User: What are the target and the starting design, and how do they sit together?

Reply: The target is a bacterial deacetylase of the PIG-L family, possibly just one domain of it. The binder is a nanobody of 118 residues, numbered straight along the chain rather than by an antibody scheme. Every structure and outcome here is a model's prediction, plausible but unchecked by experiment.

Target: MLSSIARLFHRPNRQSAEGLCTLPVPLSLYEANRVLAFAPHPDDEVLGCGGTLSLLAKLCPVKVVLVTDGSGAGELPKGTAELRKSEFRQSLAVLGIEAFELWDLPDGAVTDSPDLGRRIATLLKNDSPDWVFAPSPSEYHRDHARIATAVDRQCRKCRHVEKLIFYEVWAPLQATHCVDVSSCWNQKMDALAKHATALRYGDYRAYMEGLNRYRSMYLPNCRYAEAFQVAKLR

Starting design: EVQLQESGGGLVQAGGSLRLSCAASGSISSAYIMGWYRQAPGKQREVVAVIKRIGGTDYVDSVKGRFTISRDNAKNTVYLQMNSLKPEDTAVYYCNVVRGYGADSEEWGKGTLVTVSS

Computed backbone of the complex, before any changes:
Amino acid sequence: MLSSIARLFHRPNRQSAEGLCTLPVPLSLYEANRVLAFAPHPDDEVLGCGGTLSLLAKLCPVKVVLVTDGSGAGELPKGTAELRKSEFRQSLAVLGIEAFELWDLPDGAVTDSPDLGRRIATLLKNDSPDWVFAPSPSEYHRDHARIATAVDRQCRKCRHVEKLIFYEVWAPLQATHCVDVSSCWNQKMDALAKHATALRYGDYRAYMEGLNRYRSMYLPNCRYAEAFQVAKLR
Amino acid sequence: EVQLQESGGGLVQAGGSLRLSCAASGSISSAYIMGWYRQAPGKQREVVAVIKRIGGTDYVDSVKGRFTISRDNAKNTVYLQMNSLKPEDTAVYYCNVVRGYGADSEEWGKGTLVTVSS
């Protein structure tokens, strides 16, 4: 028993303890020159990457595309779509983001259609972003997963896109990178607070505090972090 | 809305120095990115140097250690100090300012010719 275990630990080609795990690494924000972020519903971009987008907005131009109207497929009161769009604009202002588009697709009815793909491709061509943020393809919400898949497909066809960066909202992802958002944590929380409609249906401040505290373990002297999966495009 | 005018180009022998200036008609203090680009005869326009509002600079590899970009917000001017010039640095040099996300928030100068003789 003990001699067999000792042989395992003294193998000539035994990996170091550091080679047994691959932890997320910091995402270098200074490399970004033009950022485009896709938000399936109002608030998703704040939840997944609000701190990171706030930091990026100080460094380069940032635009957010709101894909759906956030109406809850008729499960929410009438007028919710207009209220949520107003909250979205106020939230972006808190993040220091001035550029946005509203695509007004019905909440819960997103399909991975040729029309969606063409609209994404046209935007990528016209805007020429080098960094693109999208929800993860492994998201629990169907709209998130379908938008992520469509964005991924189109980004792989676009030479100007240097990084496609998946963020988490409902489903935690297997992170490759992270960003220390401790310095802008209050700005993220203030931006989230503008989404009063969403906050009636969930304690998202508490959820983000838990998640972003958990993700901070990868970085030294970090109180809050946002985690990302950076896609291999080339 | 902001107009850019480059100056400081000319003919110089290899190993020499030039300082390019880019004067803006309005404030550049809020510009996200300012930069110098160049276009040699028969080639595409390429980035030479950029400077970001929050102080970061970057250079194409062929000019690192020889060229320095700087900005003077009080004078609304961006500079490119070019040292140890080589014949392959011969090009029309353009100033660029990015003030926002859309294409109408980018401004380009008309260019200034730099000729480096061997």

The model finds no reliable way to seat this nanobody on the target, so there is no interface to describe at the outset.

User: The first step is K52R, in the binder's CDR2. What does it do?

Reply: Without a settled placement, K52 has no known partner. The mutant comes out behind in the prediction and is dropped. Arginine keeps the positive charge on a bulkier tip, but the complex remains uncertain, so no contact explains the loss.

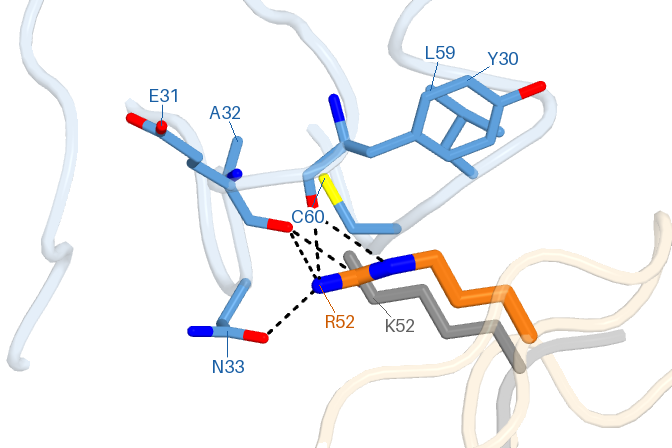
K52R beside target residues Y30, N33 and L59, with the old side chain gray, the new one orange and the target's residues blue. The close-ups each come from a single predicted structure, whose polar contacts are dashed; the text follows the consensus of the predictions, so the two can differ.

User: What about D58N, in the same loop?

Reply: D58 has no known partner either. This design is expected to be a stronger binder, and it becomes the best design so far. The nanobody now has a placement, though N58 itself makes no consistent contact. Removing a negative charge may help, but the contacts don't show how.

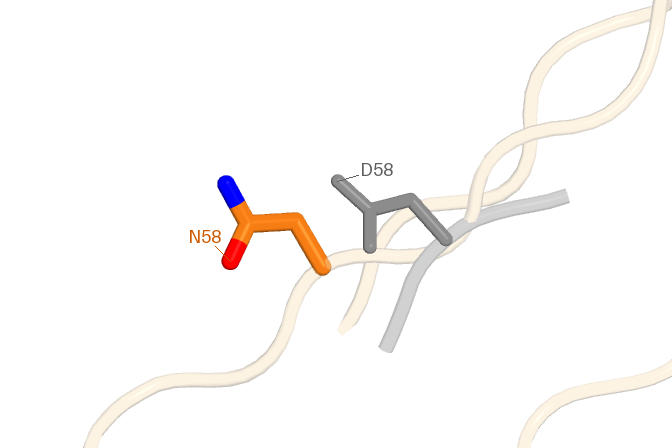
D58N, with no target residue near enough to be drawn.

User: What happens with Y32H in CDR1?

Reply: The binder's Y32 hydrogen-bonds to the backbone of target A57 and lies against L59, C60 and P61, where a helix gives way to a loop. Histidine comes out far behind in the prediction. The placement becomes uncertain again, perhaps because a more polar ring suits this largely nonpolar patch poorly.

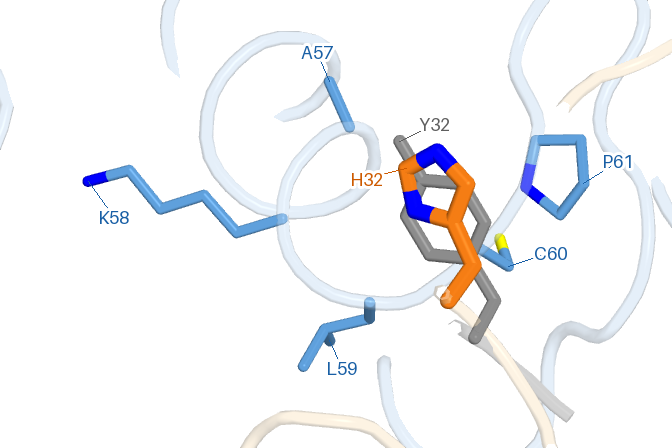
Y32H near target residues A57, L59, C60 and P61.

User: And Y101L, in CDR3?

Reply: Y101 nestles among the target's R34, P61, V62, K63, A99 and D127. It hydrogen-bonds to D127, and its backbone bonds to R34. With leucine, the nanobody is expected to be a much weaker binder, and the model cannot place it reliably. Leucine is hydrophobic but lacks both the flat ring and the hydroxyl, and either could matter.

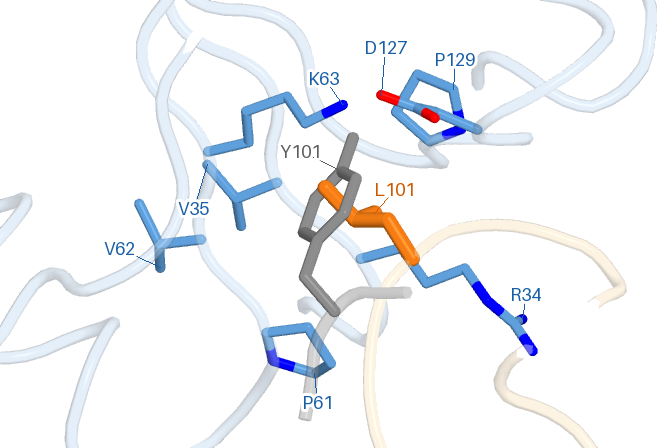
Y101L among target residues R34, P61, V62, K63 and D127.

User: How does I33V fare?

Reply: The binder's I33, in CDR1, rests against the target's N33. Valine falls far behind in the prediction, leaving no dependable placement. It is only one carbon smaller, which suggests that this position needs reach to meet the target.

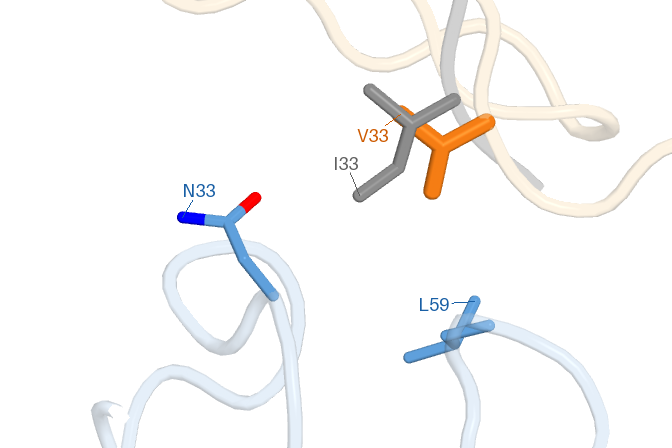
I33V beside target residues N33 and L59.

User: What does Y101H do?

Reply: It replaces the tyrosine that lies between target R34 and P61 and bonds to D127. A much weaker binder is expected, again with no settled complex. Histidine is aromatic and can form hydrogen bonds, but it is probably too short to fill the site and reach D127.

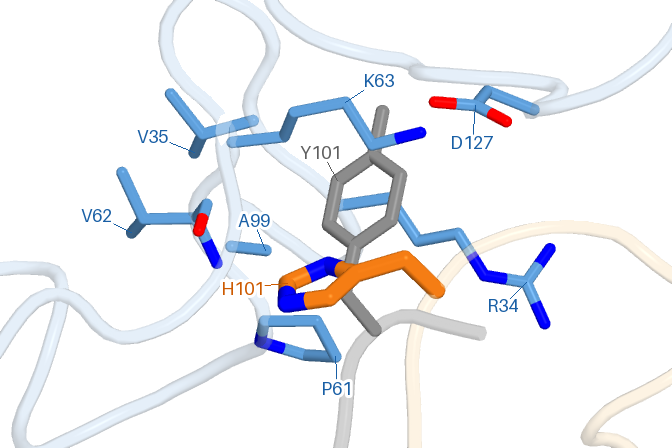
Y101H with target residues R34, P61, K63, A99 and D127.

User: And Y32L?

Reply: The binder's Y32 still has its bond to the target's A57 backbone and its contacts with L59, C60 and P61. Leucine comes out ahead in the prediction, making D58N+Y32L the best design so far.

L32 touches only C60 and P61, and the binder's I33 now reaches C60 too. The A57 bond is gone, as is one from binder K52 to the target's Y30 backbone. Taken with the histidine result, this suggests that a nonpolar fit matters more here than a ring or a hydrogen bond.

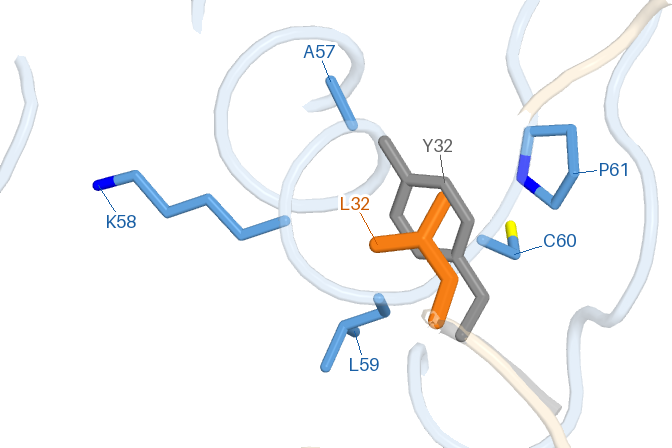
Y32L near target residues A57, L59, C60 and P61.

User: What comes of Y101S?

Reply: Y101 keeps the same neighbours in this design, including target R34, P61 and D127. Serine lands far behind in the prediction, and the placement is lost. It has a hydroxyl, but so close to the backbone that it would likely miss D127 and leave the ring's space empty.

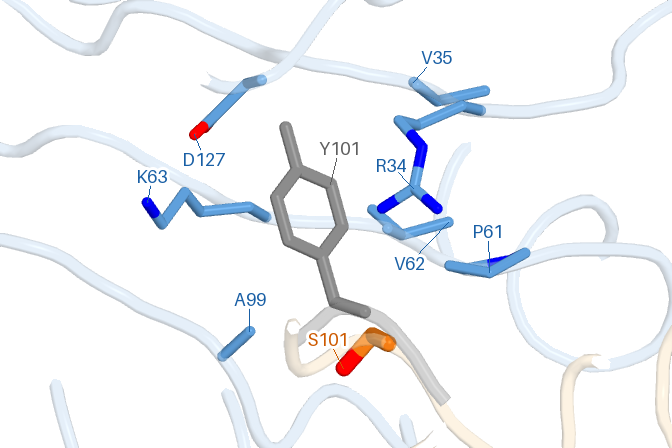
Y101S laid onto the earlier design's pose, with target residues R34, P61, K63 and D127.

User: What about I54M in CDR2?

Reply: I54 leans on the target's Y30 and L59. The mutant is expected to be a weaker binder, so isoleucine stays. M54 keeps L59 but loses Y30, although the binder's K52 regains its bond to the Y30 backbone. The stiffer, branched isoleucine may fit this helical surface better.

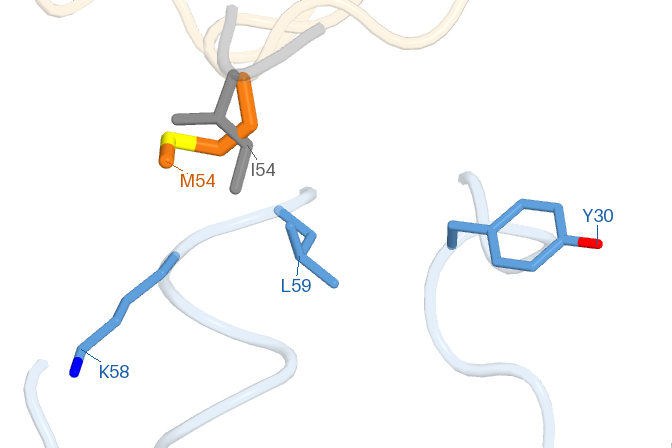
I54M beside target residues Y30, K58 and L59.

User: And I33M?

Reply: The binder's I33 now touches target N33 and C60. Methionine comes out far ahead in the prediction and joins D58N+Y32L in the best design so far.

M33 keeps those contacts and extends to P61. CDR2 gains as well: V50 meets target N33, K52 bonds to the L59 backbone, and N58 bonds to the Y30 backbone. The longer, flexible chain seems to help the whole face settle, which fits the loss with the shorter valine.

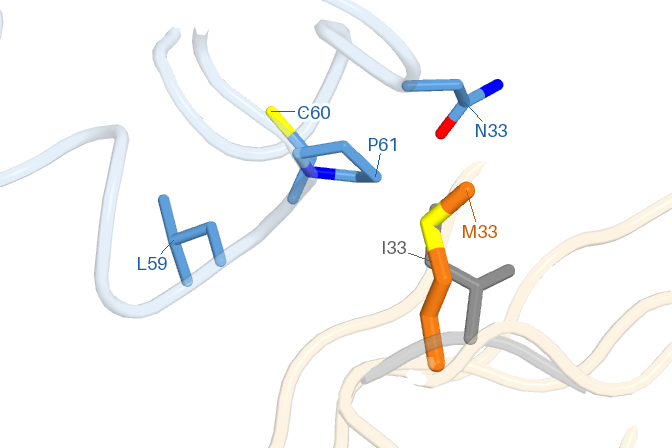
I33M among target residues N33, L59, C60 and P61.

User: What does N58R change?

Reply: The binder's N58 now hydrogen-bonds to the target's Y30 backbone and to N33, and sits against E31. With arginine, the design is expected to be a much weaker binder, so asparagine stays.

R58 bonds to the E31 backbone and forms salt bridges with target D130 and E162, but the bonds to Y30 and N33 disappear, and binder V50 loses touch with N33. Exposed salt bridges often add little, and these apparently cannot replace the close fit of a short amide.

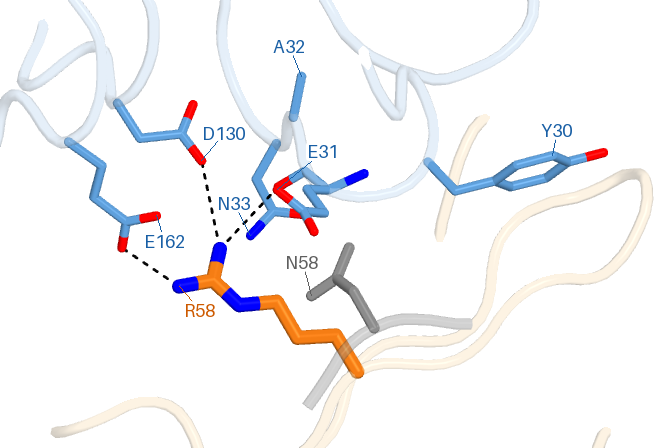
N58R with target residues Y30, E31, N33, D130 and E162.

User: How does Y101L fare in this newer design?

Reply: The tyrosine still occupies its site by target R34 and P61, bonded to D127. Leucine again comes out far behind in the prediction, with no trustworthy placement. The gains elsewhere do not seem to make the tyrosine dispensable.

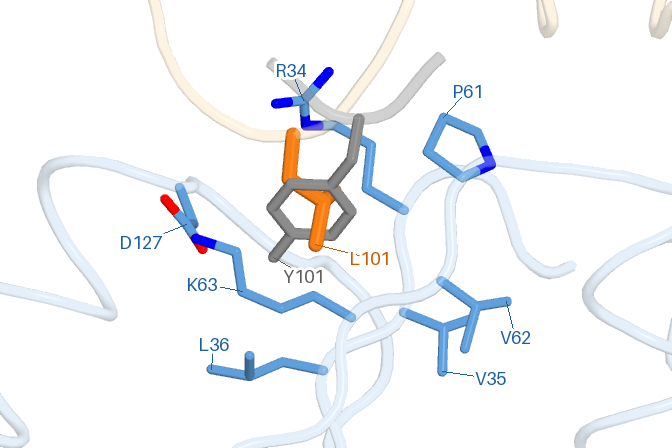
Y101L near target residues R34, P61, V62, K63 and D127.

User: What happens with V50S?

Reply: The binder's V50 rests against target N33. The serine version is expected to be a much weaker binder and is set aside. S50 does hydrogen-bond to N33, but binder M33 loses P61, and K52 and N58 lose their bonds to the target's L59 and Y30 backbones. Valine's nonpolar bulk probably supports the arrangement of its neighbours.

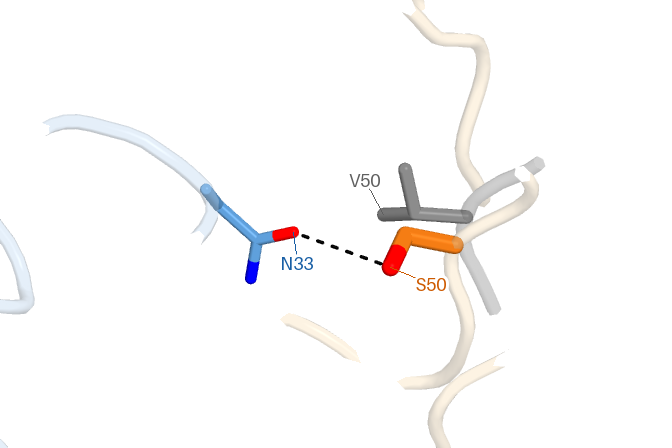
V50S beside target residue N33.

User: And Y101R?

Reply: Y101 bonds to the acidic target residue D127 and is flanked by R34, P61 and K63. Arginine comes out far behind in the prediction, with no convincing complex. It could pair with an aspartate in principle, but it lacks the aromatic ring and would bring positive charge near R34 and K63. Like the other replacements, it points to a need for tyrosine's combination of shape and hydroxyl.

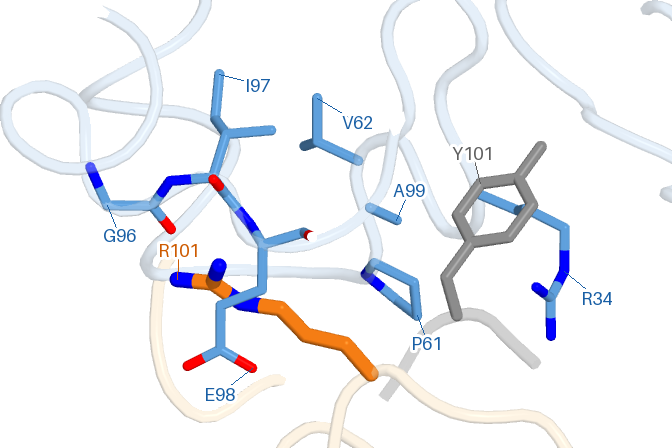
Y101R laid onto the earlier design's pose, with target residues R34, P61, V62 and A99.

User: What about V98I in CDR3?

Reply: V98 touches the target's P61. The prediction puts isoleucine behind, so valine stays. I98 also touches P61 and gains no new partner, so the contacts don't explain the difference.

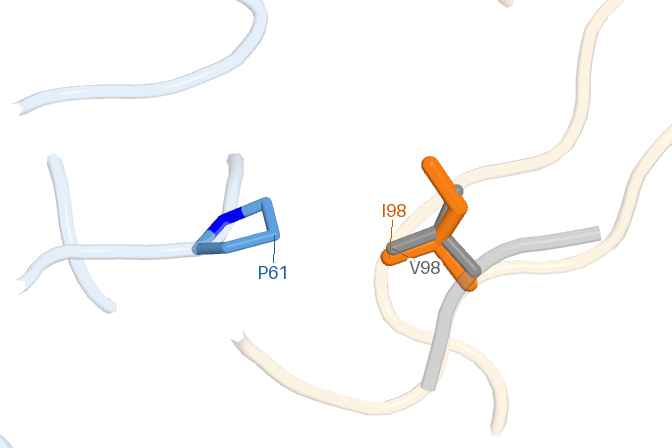
V98I beside target residue P61.

User: Which design is best overall?

Reply: The one carrying Y32L+I33M+D58N. It is expected to be a much stronger binder than the starting design, and the model places it with confidence.

Final design: EVQLQESGGGLVQAGGSLRLSCAASGSISSALMMGWYRQAPGKQREVVAVIKRIGGTNYVDSVKGRFTISRDNAKNTVYLQMNSLKPEDTAVYYCNVVRGYGADSEEWGKGTLVTVSS

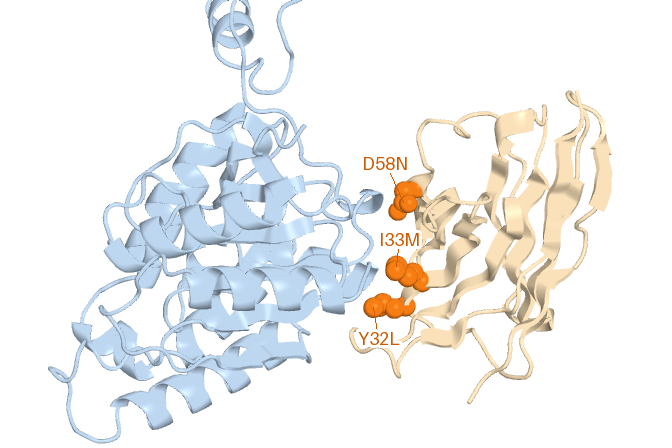
The whole final complex, with the target pale blue, the binder pale orange and the side chains that differ from the start as orange spheres.

User: So what does this target want from a binder?

Reply: The predictions favor covering two neighbouring stretches of the target, Y30 to R34 and K58 to K63. Around target C60 and P61 they favor nonpolar binder side chains of the right size: leucine at 32, the longer methionine at 33 and valine at 98. Tyrosine at 101 appears to be the anchor, with its ring by R34 and P61 and its hydroxyl toward D127.

In CDR2, they favor valine at 50 against target N33, isoleucine at 54 against L59, and a short, neutral asparagine at 58 bonding to N33 and the Y30 backbone. The binder's K52 bonds to target N33 and the backbones of A32 and L59, though its only replacement came before there was a settled complex. Binder E106 forms a salt bridge with target R34, whose importance is untested.

The predictions argue against replacing Y101, shortening residue 33, putting polar side chains at 32 or 50, or placing a charge at 58. They also disfavor methionine at 54 and extra bulk at 98. A new hydrogen bond or salt bridge is not expected to pay off here if it disturbs the fit around it.